UDP-N-acetylbacillosamine N-acetyltransferase is an enzyme from Campylobacterales that helps build a sugar used in protein glycosylation. Here it was the target of a nanobody.

Target sequence: MSKSIYIYGASGHGLVVADVAKSCGYEDIVFLDDDNSKGFLTFDDIKENRDYHIAFGIGNNQIREKVYKKVKENGFSTPILIHPSSIISPSARIEEGTIVMPNVVVNAKAYIGKCVILNSSCVVEHESIIGDFVHISPKVAIAGNVKIGDFTHIGIGSSVIQCLEIGKNTIIGAGSVVVKNIADFKKAYGNPCKEKGNIDE

Starting nanobody, numbered sequentially along its chain: EVQLVESGGGLVQPGRSLTLSCAASGFISRLKIVGWYRQAPGKQRELVAAILGGKELYADSVKGRFTISRDNAKNSIYLQMNSLRPEDTALYYCAAGEVLTNPFPYWGQGTQVTVSS

Predicted structure:
């Protein structure tokens, strides 16, 4: 029997998620997008076909949460997808809906929340805690014992030293070197990374 | 590329039946998804019915009245429409796809169905 999955969100990120699903043994992979102007099936079109799993091809953290809630309220399974090239410690824990891209490392006792994007070649070191709906962009290095709050986006190529907390709903700019705690609802960037402004709700 | 040509539309009275056909220019057996969409004036295009992985999907508004089928030997996709209502009046499109990245890259030009007294 073939494994079947919808990819909710047909943007560029959705294409990568579909590739990961294929590498996980899914044979029937179909895009959903609520913008049906290009002929995509919408969630309403398929909401009674619960034989399919659903993964999220949506990069925006808040939109991904909204869609996740709708999907779960309608009784769908939202599996973890892990690219086979990624190395996950047996003691790490990863929650449903999370996508682990190629060449990711998740080390001992790390915790990864729901519907996280661990993007290509990122590293989450031992005992670090990643909240729900977080996006860890490509080539980000998170050292040990780091906590990252829900909905935070760590920009491509950034590094975070050990034992820090980065708050929820915060954006760390590309190529940043985080050497101090960063509060909730901040834009921060640079080397060293500094808070530069606020994120409105 | 696959070309799709719809036929069988027309003017019919409420309560009557109509069969739409969609002729494909390639082997339909390799198409993973086939379907019918419709668009009434001023409204958004909506799915009417589809076959995906051997499973039939229907819009709630047509369940029990419409039946989608495919005939791989005749290279054709059909929509049997029974108990037609004025709200079924629309331009009906055949759509199909074979690959993962876009389930409906191929579309026909549409055939008009008008249900009125």

The site lay near the target's N-terminus, spanning strand residues Y6 and D28 to F31 and the loops and helices between N36 and Y52. All structures and binding effects described here were predicted by computation, and none was measured in a laboratory.

## Variant 1

K32I in CDR1 and P103G in CDR3 were predicted to weaken binding relative to the starting design, the initial reference. They removed a charge and a backbone constraint, but neither design had a reliable pose from which to explain the loss.

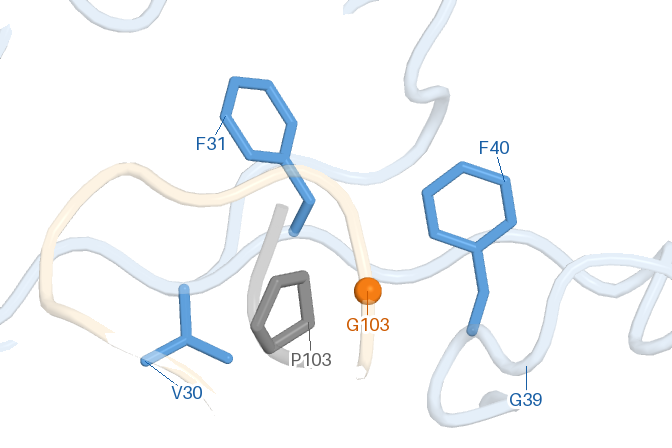
P103G is shown with the old side chain in gray, the new residue in orange, and target V30, F31, G39 and F40 in blue. Throughout, dashed lines are the polar contacts of just the one model drawn; the description keeps to bonds found in a majority of the models.

## Variant 2

I28L in CDR1 and N102Q in CDR3 were predicted to be neutral. Both were conservative, and the nanobody's placement stayed uncertain.

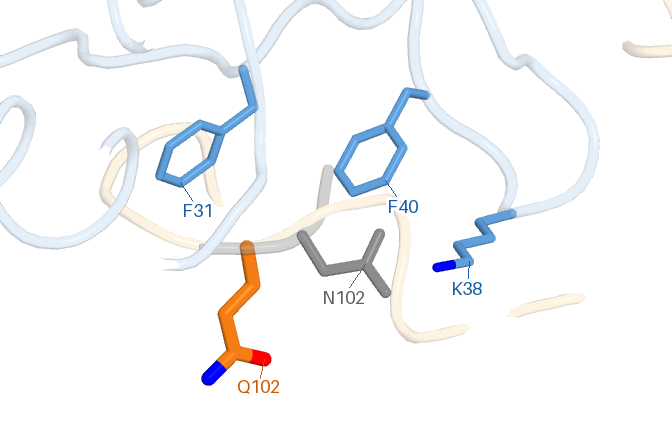
N102Q is shown with target F31, K38 and F40.

## Variant 3

With I33F in CDR1 and K55D in CDR2, the nanobody underperformed in silico. The larger ring and reversed charge produced no dependable pose, leaving no contacts to interpret.

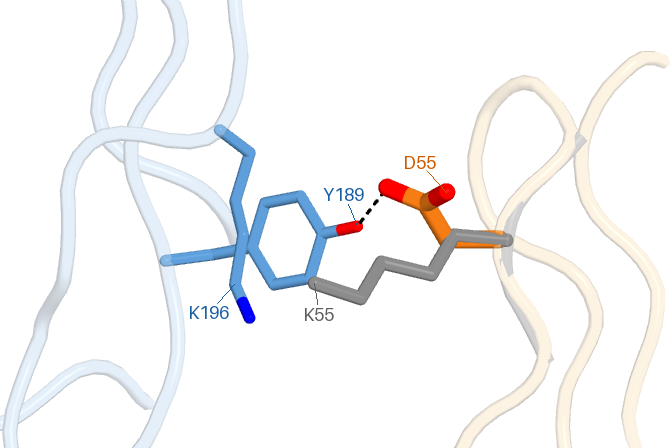
K55D appears with target Y189 and K196, the old binder overlaid on the new pose.

## Variant 4

G53L and K55I in CDR2, with G97V and N102Q in CDR3, were predicted to strengthen binding. A well-defined pose emerged, in which binder L53 rested against target D28 and binder I55 grazed target N49 and Y52. Binder Q102 brushed target F40, while V97 had no lasting partner.

The added nonpolar surface in CDR2 plausibly helped seat the loop, although no single mutation could be credited. All four were carried into the new reference.

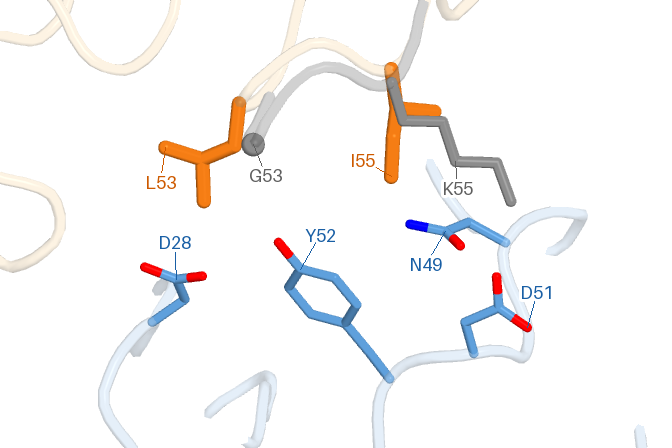
K55I and G53L are shown with target D28, N49, D51 and Y52.

## Variant 5

The predicted effect of I28L and I33L, both in CDR1, was positive. Binder position 28 made no stable contact before or after, but L33 packed against target L41, which I33 had only skimmed. Binder I55 settled onto target N49 and Y52, and binder K32 formed a salt bridge with target D28, while binder R45 lost a hydrogen bond to the backbone of target N36.

Leucine and isoleucine differ only in branching, so the gain probably reflected shape. Both mutations joined the reference.

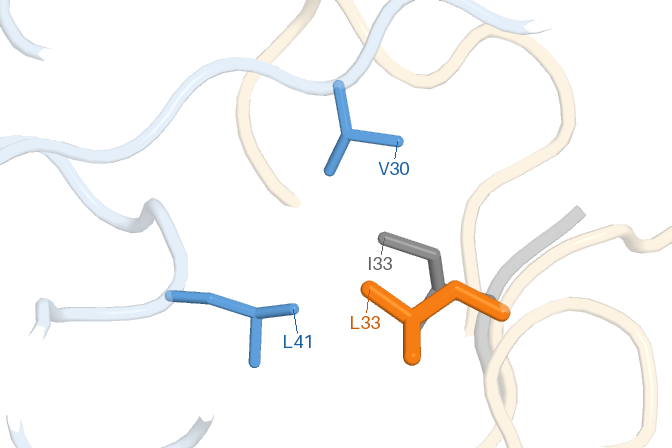
I33L is shown with target V30 and L41.

## Variant 6

P105N in CDR3 was predicted to be beneficial and was kept. Neither residue engaged the target steadily, but binder L52 gained packing against target Y52, while the bridge from binder K32 to target D28 disappeared. Removing proline's backbone restraint may have let the nanobody settle differently.

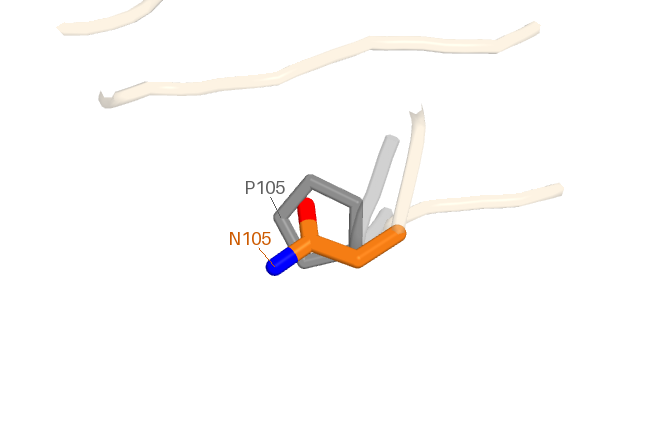
P105N is shown with no target residue near enough to draw.

## Variant 7

L52I in CDR2 was predicted to weaken binding sharply. Leucine had reached target Y6, V30 and Y52, whereas isoleucine kept only V30. Branching closer to the backbone apparently left the two aromatic rings out of reach, despite unchanged size and similar hydrophobicity.

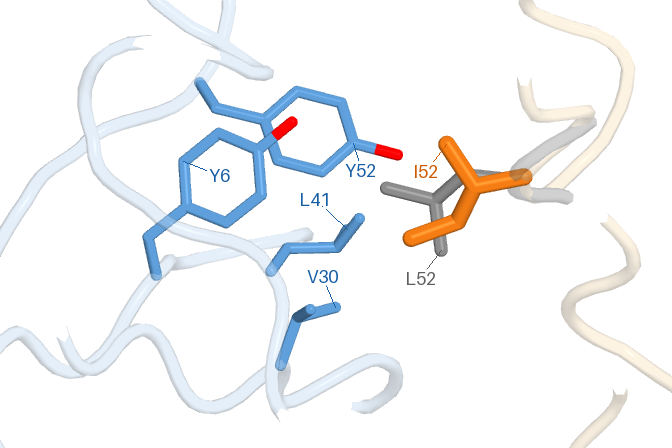
L52I is shown with target Y6, V30, L41 and Y52.

## Variant 8

The variant carrying L52F in CDR2 and T101Y in CDR3 was predicted to bind far worse. In the reference, binder L52 lay against target Y6, V30 and Y52, and binder T101 against target I29 and F31. No reliable pose survived, perhaps because one or both new rings were too bulky for these fitted positions.

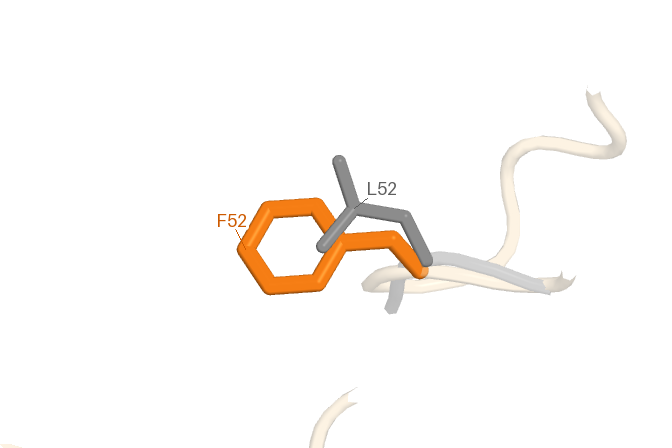
L52F appears with the old binder overlaid on the new pose and no target residue in drawing range.

## Variant 9

L57S in CDR2 was predicted to be strongly deleterious. Leucine had packed against target I46, and with serine the pose became uncertain. A small hydroxyl-bearing side chain covers a hydrophobic partner poorly, so this lone mutation suggested that the contact was an anchor.

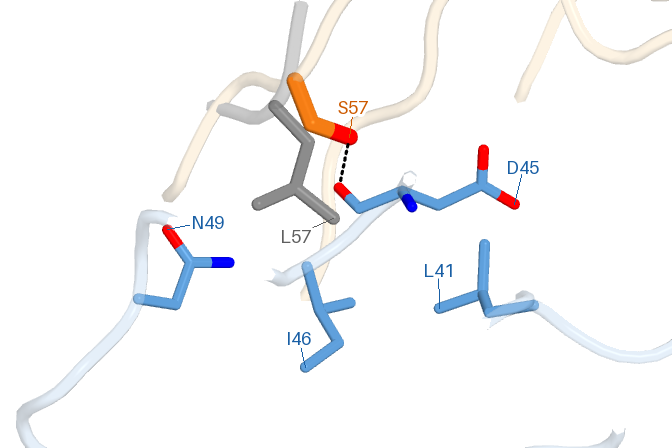
L57S is shown with target L41, D45, I46 and N49.

## Variant 10

Combining L57T in CDR2 with P103K in CDR3 had a large negative predicted effect. Binder L57 had covered target I46, binder P103 had lain against target G39 and F40, and no clear pose remained. Threonine may have shared serine's shortcomings, but the flexible, charged lysine could also have contributed.

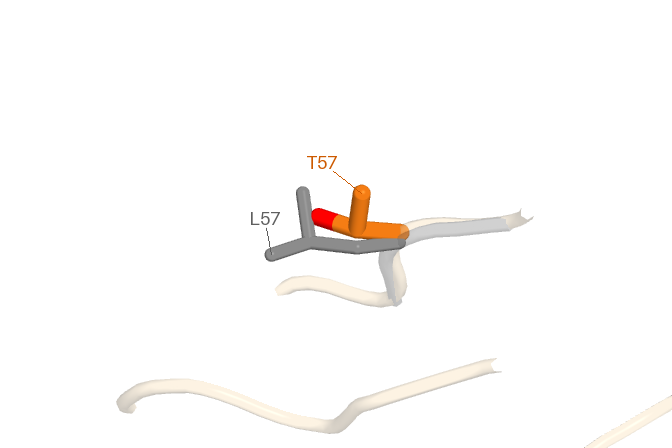
L57T appears with the old binder overlaid on the new pose and no target residue near enough to draw.

## Variant 11

L52I in CDR2, paired with P103D in CDR3, underperformed badly in silico, and the pose became unreliable. L52I had already been costly alone, so the effect of placing a carboxylate where proline met target G39 and F40 could not be separated.

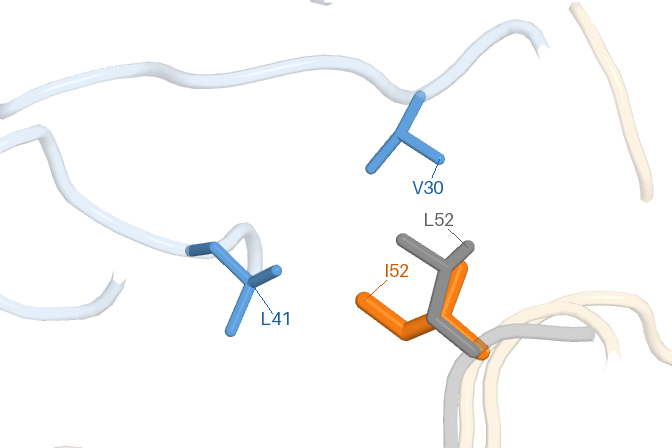
L52I appears with target V30 and L41, the old binder overlaid on the new pose.

## Variant 12

I55P in CDR2 and Q102G in CDR3 were predicted to weaken binding greatly. Proline gave up isoleucine's packing with target N49 and Y52, while glycine, like glutamine, only brushed target F40. Binder L100 lost its backbone hydrogen bond with target F31, although binder K32 regained its bridge to target D28. The lost packing was a likely cause, but both mutations could also have distorted their loops.

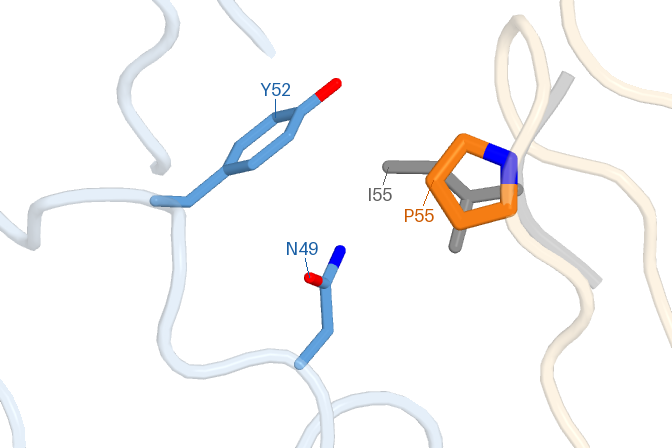
I55P is shown with target N49 and Y52.

## Variant 13

With G54E in CDR2 and V99K in CDR3, the nanobody was predicted to bind much worse. Neither position held a steady contact before or after, yet the pose shifted. Binder Q44 lost its hydrogen bond to target N36, binder L52 its packing with target Y52, and binder D60 its salt bridge with target K47. The new charged side chains seemed to act indirectly.

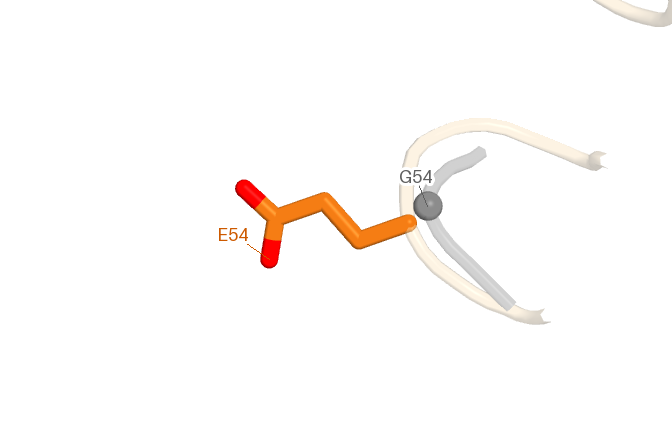
G54E appears with the old binder overlaid on the new pose and no target residue in drawing range.

## Variant 14

T101Y and F104V, both in CDR3, were predicted to be highly deleterious, and no trustworthy pose remained. Binder T101 had fitted against target I29 and F31, while binder F104 had packed against target L41 and shared a backbone hydrogen bond with target G39. Tyrosine may have crowded the first position, or valine underfilled the second.

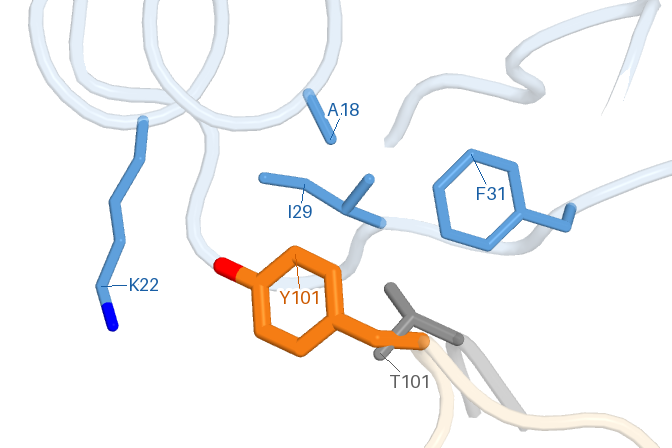
T101Y is shown with target A18, K22, I29 and F31.

## Variant 15

The predicted effect of L53Y in CDR2 with F104S in CDR3 was strongly negative. Binder L53 had leaned on target D28 and binder F104 on target L41, but the variant had no settled placement. Losing the phenyl ring again was a plausible cause, though the bulkier tyrosine could not be excluded.

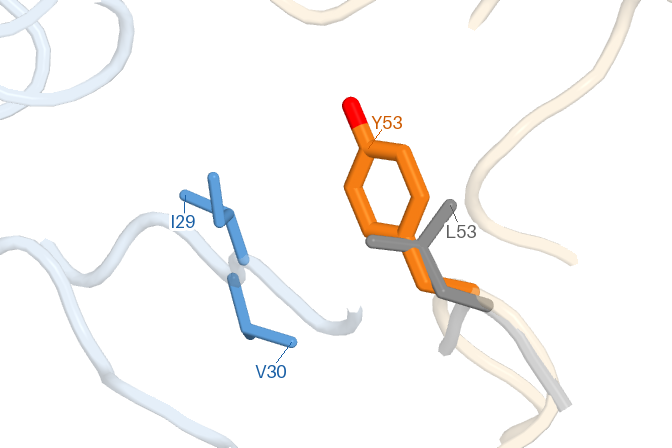
L53Y appears with target I29 and V30, the old binder overlaid on the new pose.

## Variant 16

I55N in CDR2 with P103M in CDR3 underperformed by a wide margin in silico. The pose became uncertain, and with it the packing of these positions against target N49 and Y52, and G39 and F40, respectively. Asparagine's polarity or the loss of proline's rigidity could have been responsible.

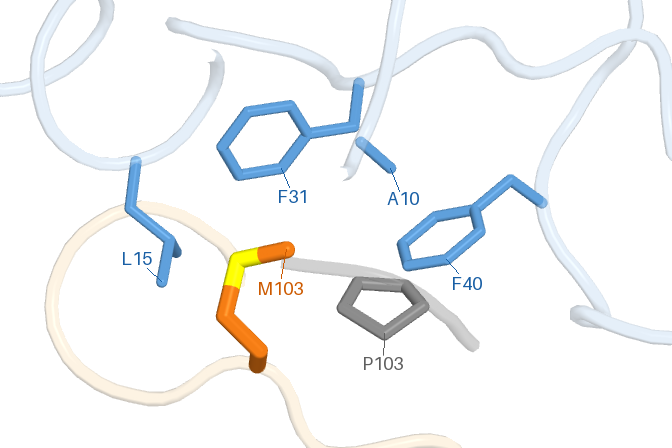
P103M appears with target A10, L15, F31 and F40, the old binder overlaid on the new pose.

## Variant 17

L33I, a reversion in CDR1, and G54E in CDR2 were predicted to strengthen binding, and both entered the reference. Binder I33 only grazed target L41, where leucine had packed, and position 54 still had no steady partner. Binder L100 gained packing against target D28 but lost its backbone hydrogen bond with target F31. These contacts did not readily explain the gain.

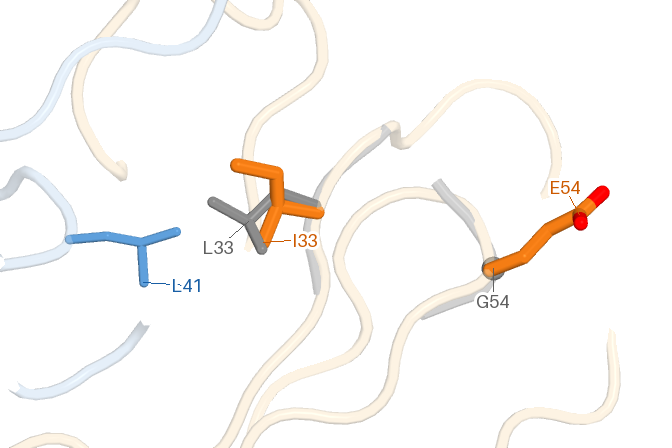
L33I and G54E are shown with target L41.

## Variant 18

V99K in CDR3 was predicted to be neutral and was not kept. Neither valine nor lysine made a stable target contact. This sequence differed from variant 13 only in having I33 for L33, so tolerance of binder E54 and K99 together apparently depended on that residue.

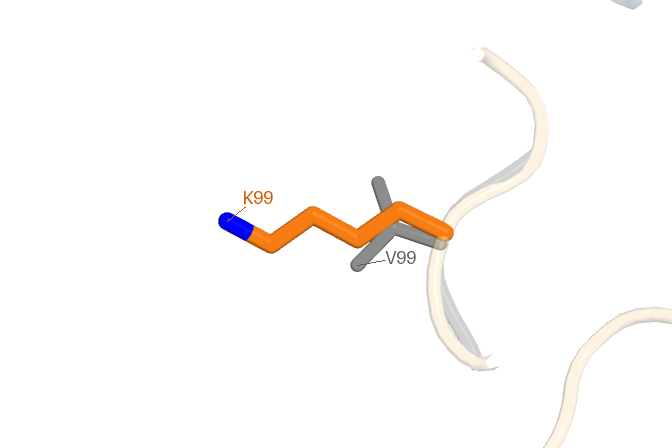
V99K is shown with no target residue near enough to draw.

## The resulting design

Variant 17 was the best overall and was predicted to bind far better than the start, with a confidently modelled interface. It carried I28L, G53L, G54E, K55I, G97V, N102Q and P105N.

Final sequence: EVQLVESGGGLVQPGRSLTLSCAASGFLSRLKIVGWYRQAPGKQRELVAAILLEIELYADSVKGRFTISRDNAKNSIYLQMNSLRPEDTALYYCAAVEVLTQPFNYWGQGTQVTVSS

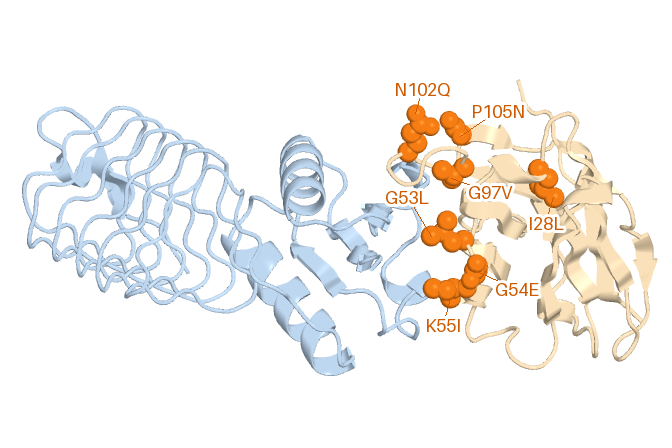
The whole complex is shown with the target in pale blue, the binder in pale orange, and side chains that differ from the start as orange spheres.

## What the target wants

The predictions favored closely fitted aliphatic side chains in CDR2. The clearest cases, each tested alone, were binder L52 against target Y6, V30 and Y52, and binder L57 against target I46. Combined mutations also supported binder L53 at target D28 and binder I55 at target N49 and Y52.

In CDR3, binder L100 covered target D28 and V30. Paired mutations pointed to a compact T101 at target F31, a rigid P103 at target G39 and F40, and an aromatic F104 at target L41, its backbone bonded to target G39. Framework residues, never varied, completed the modelled interface: Q44 hydrogen-bonded to target N36, L47 packed against target D45, and D60 and K63 formed salt bridges with target K47 and E48, respectively, although D60 also lay near the like-charged E48.

The predictions argued against beta-branching at binder position 52 and small polar residues at 57. Less directly, they disfavored aromatic bulk at 52, 53 or 101 and the tested replacements of I55, P103 or F104. They favored preserving this packed core and varying the positions around it, with each mutation judged in the sequence that would carry it.